Q: The target is a TPR repeat protein from Cytophagales: MNSSRLNQLLKFLQEDPNDPFTIYALATEYKTHDASKSRMYFEKLLKDHPDYLPTYYHVAQLYMALGLKQQAEESFLKGIDLAKTQNNSLALRELQNAYNEFLFDDE

The starting nanobody, numbered sequentially along its chain, is: EVQLVESGGGLVQAGGSLRLSCAASGFTSPPNRMDWYRQAPGKQRVVVASILRGGSANYSNSVKGRFTISRDNAKNTVYLQMNSLKPEDTAVYYCAAFQAGVRPGLDEYWGQGTQVTVSS

Co-folded model of the target and the binder:
């Protein structure tokens, strides 16, 4: 855990509670330290910023790690659809590759 | 290829000032956040100042009021103006950039650091 990074992110969040980058950075900072808080911030992004594309790769991976396979698949598919509508070919390729790996590891 | 190159470090007497620069190259757009970190001998690397793409800035309590972070998005350069320097400010200062990308997590980029030594 990097307390100084976390403190700076929390200060930015206090100044702008609706900034998707700051929420995303908090979610990623907690990812290995506090899965419950990481999940809370990723789910806040899903609710408040459904068009924030970076969320979907991470939240799908988080749900896989928690054993929540149905939510992981839904997150991959939503992310793929969003990458298509945003014409983001790099994100689409990465999400499709990760989704294919998810399907093969689902056994 | 992304590169961050710090400059402006050196030896300064207590009470003096230094201005650090960090030139960022290889970015297609300005990074979402740029930070200055420092690492004193035997201590953890800690953030001293952060600035968002839009210009909002935050500081650690130990440097607030003495240090000022600023950025020039057209040049992808971040600056740290350090005033009223103390021996406790002696450290290697690192520039870092953070961007939400297409890969998992934040894309993090780090410079190699510049030494700041404050003599009493």
């Amino acid at each position: 855990m990097n307390s100084s990074r976390l403190n700076q992110l929390l200060k930015f969040l206090q100044e702008d509670p609706n900034d998707p980058f700051t929420i995303y950075a908090l979610a990623t900072e907690y990812k290995t330290h506090d899965a419950s808080k990481s999940r809370m911030y990723f789910e806040k992004l899903l609710k408040d910023h459904p068009d924030y594309l970076p969320t979907y790769y991470h939240v799908a991976q988080l749900y896989m790690a928690l054993g929540l396979k149905q939510q992981a698949e839904e997150s991959f598919l939503k992310g793929i659809d969003l990458a298509k509508t945003q014409n983001n070919s790099l994100a689409l390729r990465e999400l499709q590759n990760a989704y294919n790996e998810f399907l093969f590891d689902d056994e | 290829e992304v590169q961050l190159v710090e400059s402006g470090g050196g030896l300064v007497q207590a009470g003096g000032s230094l201005r650090l620069s960090c030139a960022a190259s290889g970015f297609t757009s300005p990074p979402n956040r740029m930070d200055w970190y420092r690492q004193a001998p035997g201590k953890q690397r800690v953030v001293v100042a952060s600035i968002l793409r839009g210009g909002s800035a935050n500081y650690s309590n130990s440097v607030k009021g003495r240090f000022t972070i600023s950025r020039d998005n057209a040049k992808n350069t971040v600056y740290l103006q350090m005033n009223s320097l103390k021996p406790e400010d002696t450290a290697v200062y690192y520039c870092a950039a953070f961007q939400a990308g297409v890969r998992p997590g934040l894309d993090e980029y780090w410079g190699q650091g510049t030494q700041v030594t404050v003599s009493s």

A: All structures and binding outcomes here are computed predictions, not measurements.

Q: The first round gives the binder arginine in place of Ser56 and lysine in place of Arg103. Is that neutral for binding?

A: No, it is predicted to be beneficial, and both changes carry forward. In CDR2, Ser56 only grazes the target's Phe12 and Glu15, while the longer, positive arginine packs against both and forms a salt bridge with Glu15. In CDR3, position 103 trades a faint contact with target Tyr24 for a backbone hydrogen bond to His58. Either change could be responsible.

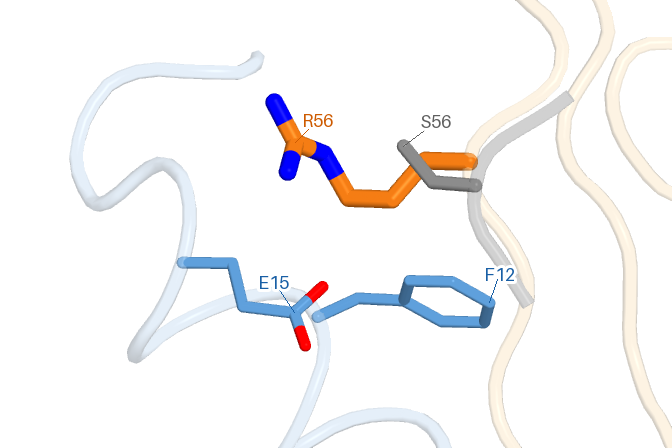
Arginine in place of Ser56 near target Phe12 and Glu15, with the old side chain gray, the new one orange and target residues blue. Only one of the repeated predictions is pictured each time, with dashes for its possible hydrogen bonds; the discussion ignores those that don't recur across predictions.

Q: Valine in place of Leu52, with serine in place of Tyr59, would impair recognition. True or false?

A: True, predicted recognition falls below the best design so far. Leu52 spans the target's Phe12 and Phe21, but the shorter valine reaches only Phe12. Position 59 keeps its backbone hydrogen bond to target Lys11 and loses the one to Gln8, although the binder's Ser50 and Asn58 gain bonds there. Neither change stays.

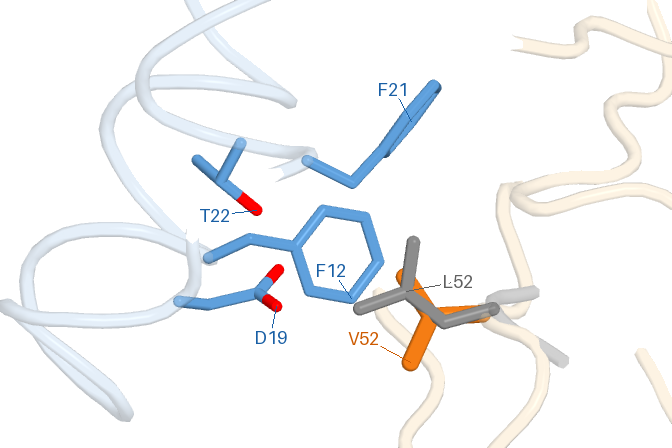
Valine in place of Leu52, with target Phe12, Asp19, Phe21 and Thr22.

Q: With isoleucine in place of Leu52 and methionine in place of Phe98, is binding stronger or weaker?

A: Much weaker, by prediction, so both are dropped. Isoleucine, which branches nearer the backbone, also misses target Phe21, and the binder's Arg56 comes off target Phe12. Met98 rests against target Arg5, which Phe98 only brushes, but the effects cannot be separated.

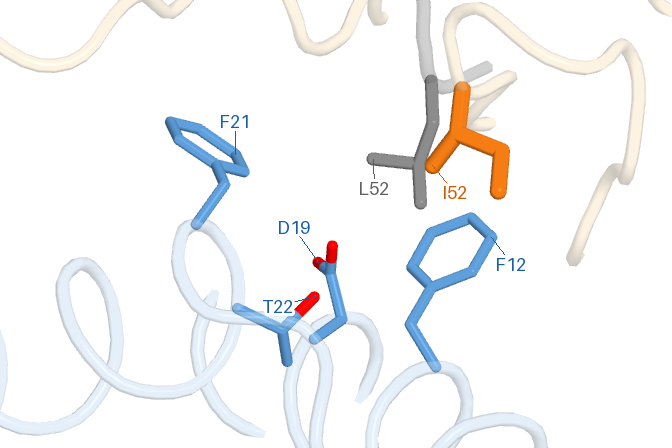
Isoleucine in place of Leu52, with target Phe12, Asp19, Phe21 and Thr22.

Q: Does glycine in place of Asn58 hurt or help?

A: Neither; predicted binding is about the same, and Asn58 stays. Glycine gives up packing against the target's Lys11 and Phe12 and a hydrogen bond to Glu15, which suggests that this side chain contributes little overall.

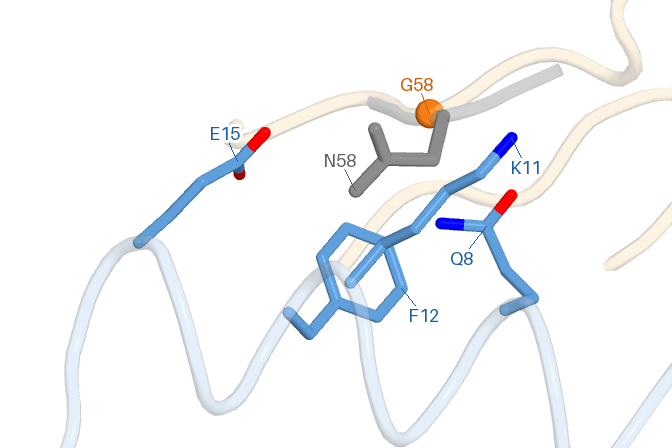
Glycine in place of Asn58, with target Gln8, Lys11, Phe12 and Glu15.

Q: Is tryptophan in place of Phe98 a neutral change?

A: No, it is computed to be detrimental, and Phe98 remains. The larger ring packs against target Arg5, but the binder's Gly105 loses its backbone hydrogen bonds to target Tyr24 and His58. The extra bulk may shift CDR3.

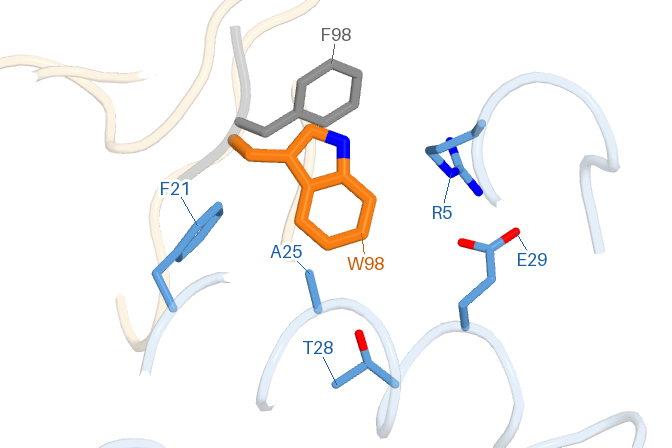
Tryptophan in place of Phe98, with target Arg5, Phe21 and Ala25.

Q: Would tyrosine in place of Arg33, phenylalanine in place of Asn58 and phenylalanine in place of Ala100 impair recognition?

A: Yes, severely in the prediction, and all are discarded. The variant has no reliable placement, so its contacts are unknown. Little Ala100 sits against the target's Phe21, Tyr24 and Pro54, where a ring might not fit, but any of the changes could be at fault.

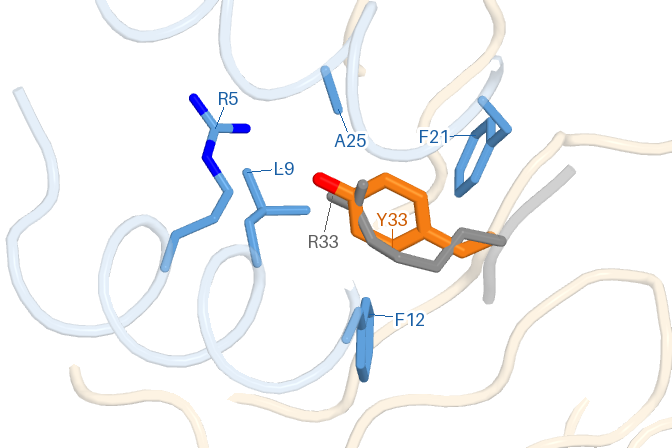
Tyrosine in place of Arg33, with target Arg5, Leu9, Phe12 and Phe21.

Q: Stronger or weaker: which describes binding with arginine in place of Leu52?

A: Far weaker, as modelled, so Leu52 stays. Arginine keeps the contact with target Phe12 and adds salt bridges to Asp16 and Asp19, yet loses Phe21, while the binder's Arg56 leaves target Phe12. Valine and isoleucine lose Phe21 too, suggesting that a nonpolar fit across both rings matters more than added charge pairs.

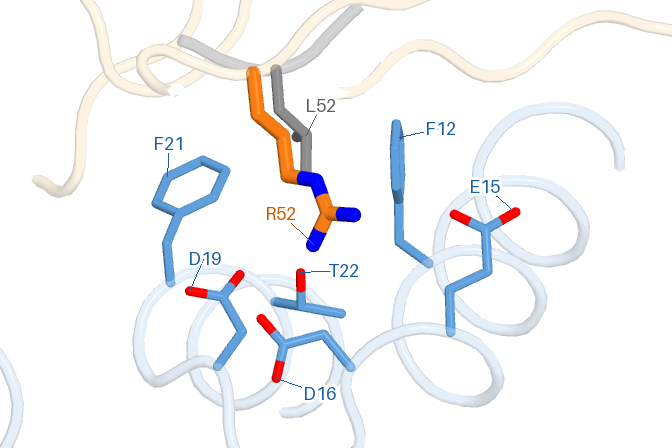
Arginine in place of Leu52, with target Phe12, Asp16, Asp19 and Phe21.

Q: Do lysine in place of Ser50, leucine in place of Asn58 and tryptophan in place of Phe98 hurt or help?

A: They hurt predicted binding greatly and are not kept. No trustworthy arrangement emerges to explain why. Trp98 is already unfavorable alone, and a long, charged lysine may suit Ser50's spot against target Phe12 poorly.

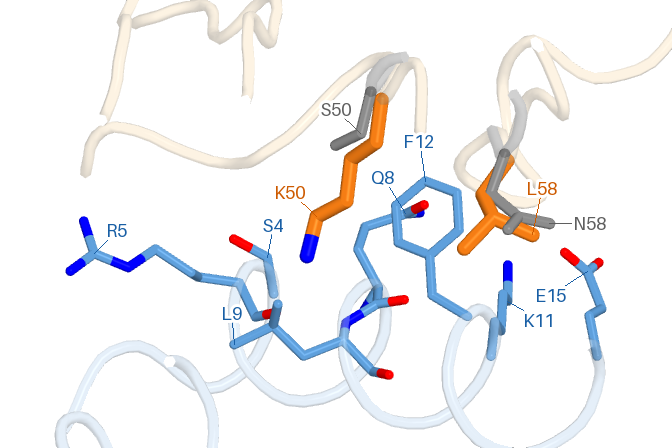
Leucine in place of Asn58 and lysine in place of Ser50, overlaid on the earlier design's pose near target Gln8, Lys11, Phe12 and Glu15.

Q: Are histidine in place of Arg33 and glycine in place of Phe98 neutral together?

A: No, they are predicted to be highly detrimental and are set aside. Both original residues lie near the target's Arg5 and Phe21. Shrinking them might leave a gap or loosen CDR3, but the variant's position is too uncertain to tell.

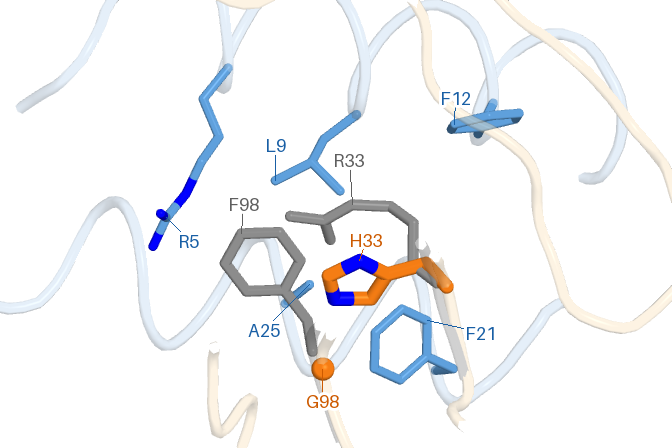
Histidine in place of Arg33 and glycine in place of Phe98, overlaid on the earlier design's pose near target Arg5 and Phe21.

Q: Histidine in place of Asn32 would impair recognition. True or false?

A: False; predicted recognition improves, making this the best design so far. Either residue packs against target Phe21, so the benefit may be indirect. The binder's Lys103 gains packing with target Tyr57 and a salt bridge to Glu94. Meanwhile, its Ala100 moves from target Phe21 to Tyr52, and its Gly105 loses the backbone bonds to target Tyr24 and His58.

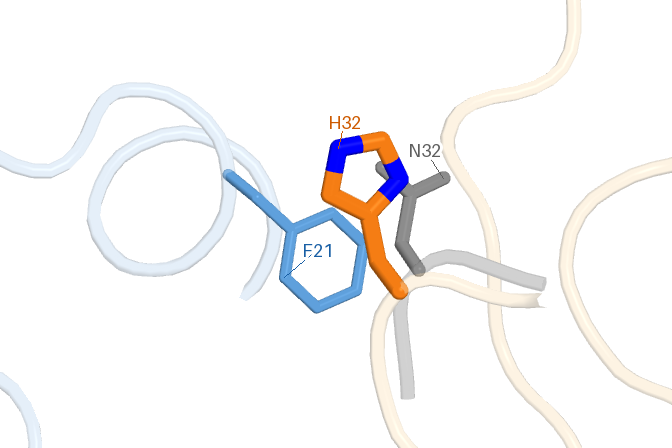
Histidine in place of Asn32, with target Phe21.

Q: Does tyrosine in place of Phe98 make binding stronger or weaker?

A: Weaker, by prediction, and it is dropped. Both rings lie against target Arg5, but with tyrosine the binder's Lys103 stops packing against target Tyr57 and Glu94. As with tryptophan, enlarging this residue seems to disturb contacts farther along CDR3.

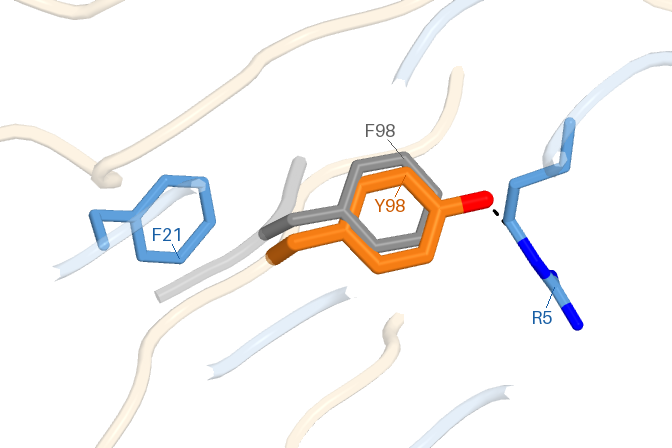
Tyrosine in place of Phe98, with target Arg5 and Phe21.

Q: Say whether tyrosine in place of Pro104 hurts or helps.

A: It hurts modelled binding, so the best design so far is unchanged. Proline's compact ring nestles against the target's Tyr57 and His58, whereas tyrosine only skims His58. The binder's Asp107 also loses a hydrogen bond to target Tyr24, and restored backbone bonds from its Gly105 apparently do not compensate.

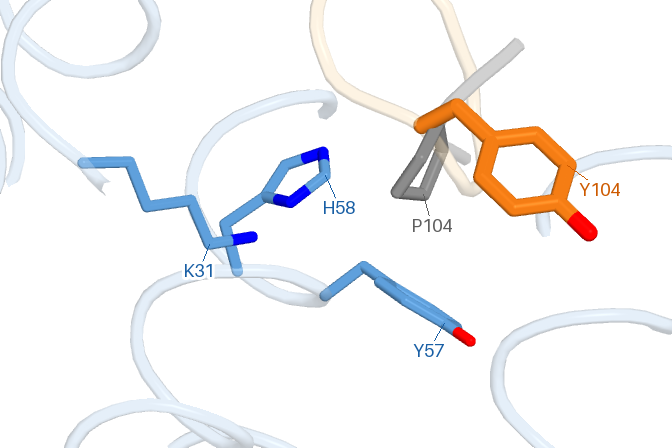
Tyrosine in place of Pro104, with target Lys31, Tyr57 and His58.

Q: Is it neutral to put leucine in place of Ser50, lysine in place of Arg56 and asparagine in place of Lys103?

A: No, the predicted harm is large, and none carries forward. Beforehand, Ser50 touches target Phe12, while Arg56 and Lys103 form salt bridges with target Glu15 and Glu94. Uncharged asparagine cannot make such a bridge, but without a dependable structure the cause remains open.

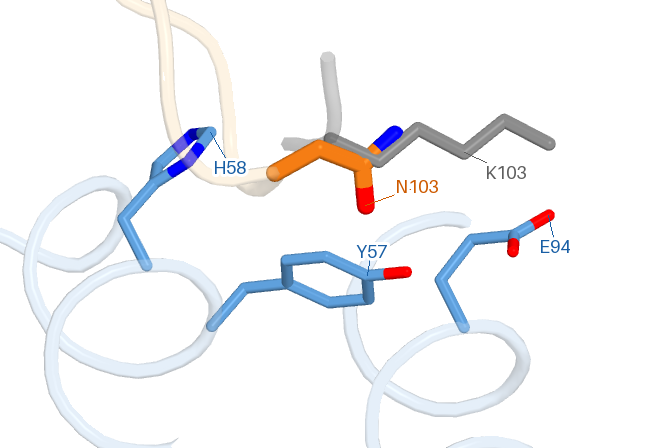
Asparagine in place of Lys103, overlaid on the earlier design's pose near target Tyr57, His58 and Glu94.

Q: Would asparagine in place of His32, methionine in place of Arg33 and tyrosine in place of Pro104 impair recognition?

A: No, recognition is predicted to improve, and all three enter the best design so far. Arg33 holds a positive charge near the target's Arg5; methionine removes that likely repulsion, keeps target Phe21 and adds nonpolar packing with Leu9. The restored Asn32 still touches target Phe21, while Tyr104 gives up proline's contacts and makes no lasting ones. Met33 offers a plausible explanation, but no variant isolates it.

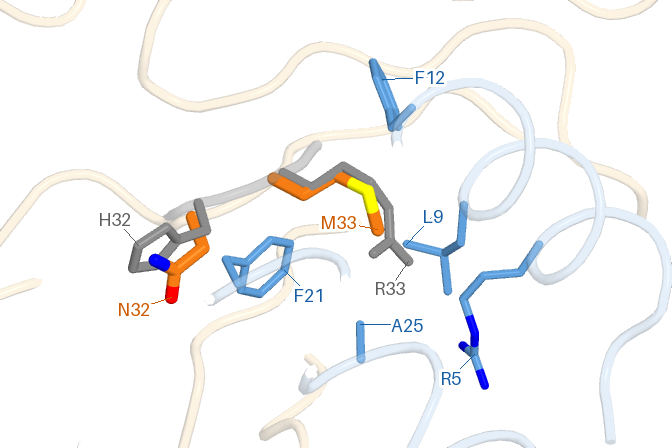
Methionine in place of Arg33 and asparagine in place of His32, with target Arg5, Leu9 and Phe21.

Q: With leucine in place of Tyr59 and leucine in place of Gly105, is binding stronger or weaker?

A: It is expected to be weaker, so neither stays. Position 59 retains its backbone bond to target Lys11. Unlike the lightly touching glycine, Leu105 packs against target Thr28, Lys31 and His58 and makes a backbone bond to Tyr24. However, the binder's Ala100 loses target Phe21, and its Val102 loses target Pro54 and Tyr57, possibly a poor trade.

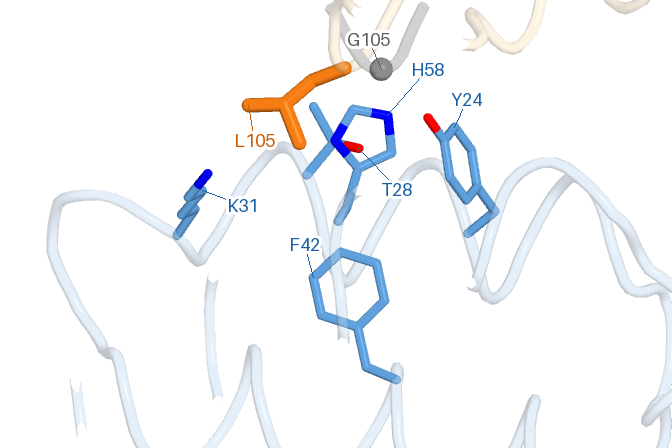
Leucine in place of Gly105, with target Tyr24, Thr28, Lys31 and His58.

Q: Do aspartate in place of Ser50, tyrosine in place of Arg56 and glutamate in place of Gly101 hurt or help?

A: They hurt predicted binding badly and are discarded. Positions 50 and 101 keep their contacts. Tyr56 packs against target Phe12, Glu15 and Asp16 but lacks the salt bridge, and the binder's Val47 lets go of target Ser4. A more negative binder may be ill suited to these acidic patches, though no single change can be blamed.

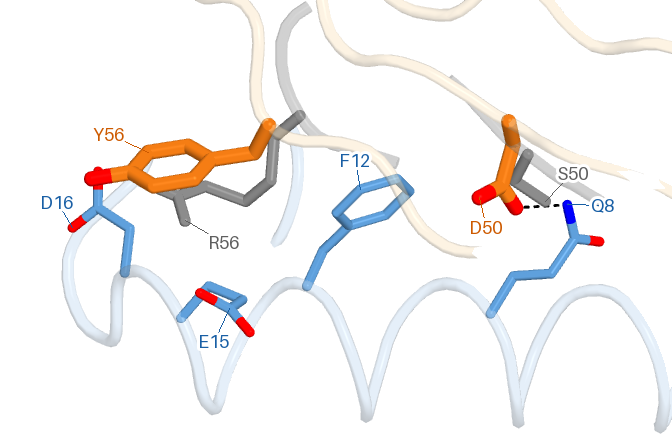
Tyrosine in place of Arg56 and aspartate in place of Ser50, with target Gln8, Phe12, Glu15 and Asp16.

Q: Is phenylalanine in place of Lys103 neutral for binding?

A: No, it is predicted to be detrimental, and Lys103 remains. The ring still packs against target Tyr57 and Glu94, but the backbone hydrogen bond to Glu94 disappears. A flexible, positive side chain probably suits that acidic neighbor better.

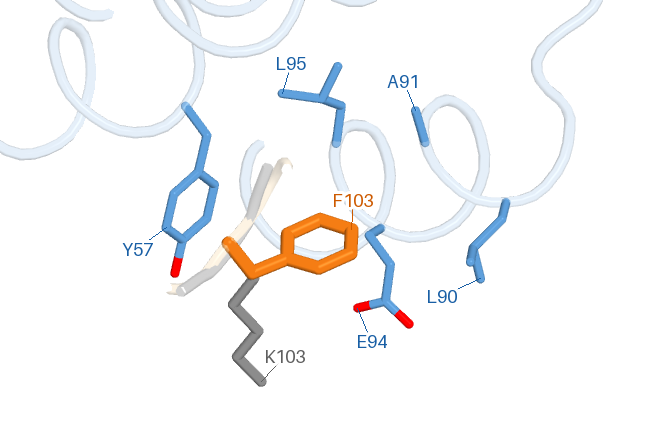
Phenylalanine in place of Lys103, with target Tyr57, Ala91 and Glu94.

Q: Threonine in place of Arg56, with methionine in place of Phe98, would impair recognition. True or false?

A: True, predicted recognition declines, and both are dropped. Threonine still touches target Phe12 but loses the packing and salt bridge with Glu15. Met98, like phenylalanine, lies against target Arg5. The missing bridge may matter, although the changes are not separated.

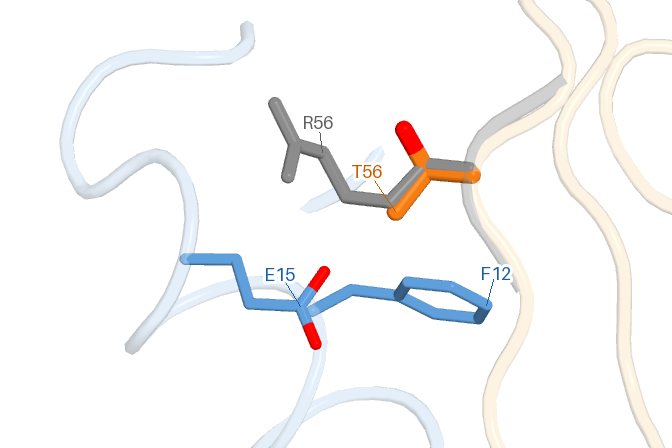
Threonine in place of Arg56, with target Phe12 and Glu15.

Q: Which design is best overall?

A: The one from round fourteen, with a confidently modelled interface and far better predicted binding than the start. It carries methionine in place of Arg33, arginine in place of Ser56, lysine in place of Arg103 and tyrosine in place of Pro104.

Its sequence is: EVQLVESGGGLVQAGGSLRLSCAASGFTSPPNMMDWYRQAPGKQRVVVASILRGGRANYSNSVKGRFTISRDNAKNTVYLQMNSLKPEDTAVYYCAAFQAGVKYGLDEYWGQGTQVTVSS

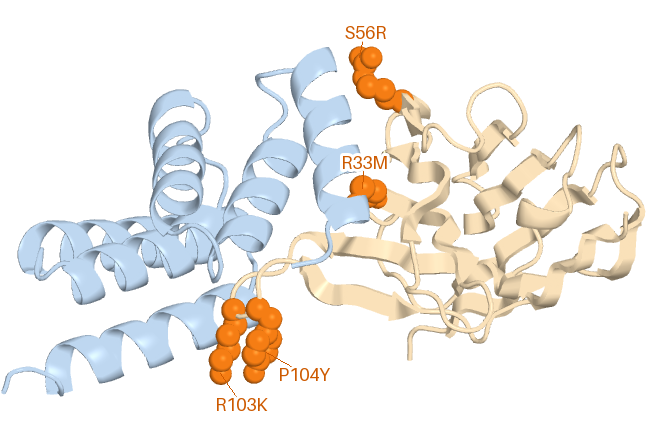
The whole final complex, with the target pale blue, the binder pale orange and side chains that differ from the start as orange spheres.

Q: What does this target want from a binder?

A: The predictions favor nonpolar cover for the target's Leu9, Phe12, Phe21 and Tyr24, supplied by the binder's Met33, Leu52, Ala100 and Leu106. Around that patch they favor complementary charges: Arg56 by target Glu15, Lys103 by target Glu94, and Glu108 by target Arg5. Backbone hydrogen bonds from the binder's Val47, Tyr59, Gly101 and Val102 further secure the target's helices in the model.

They favor keeping leucine at binder position 52 and phenylalanine at 98, while the side chain of Asn58 appears dispensable. They disfavor arginine at 52, larger rings at 98 and phenylalanine at 103. Bulk or charge at 50 and loss of Arg56 also look risky, though only in combined changes. Tyr104 is unfavorable alone, so its presence in the final design is no reason to copy it.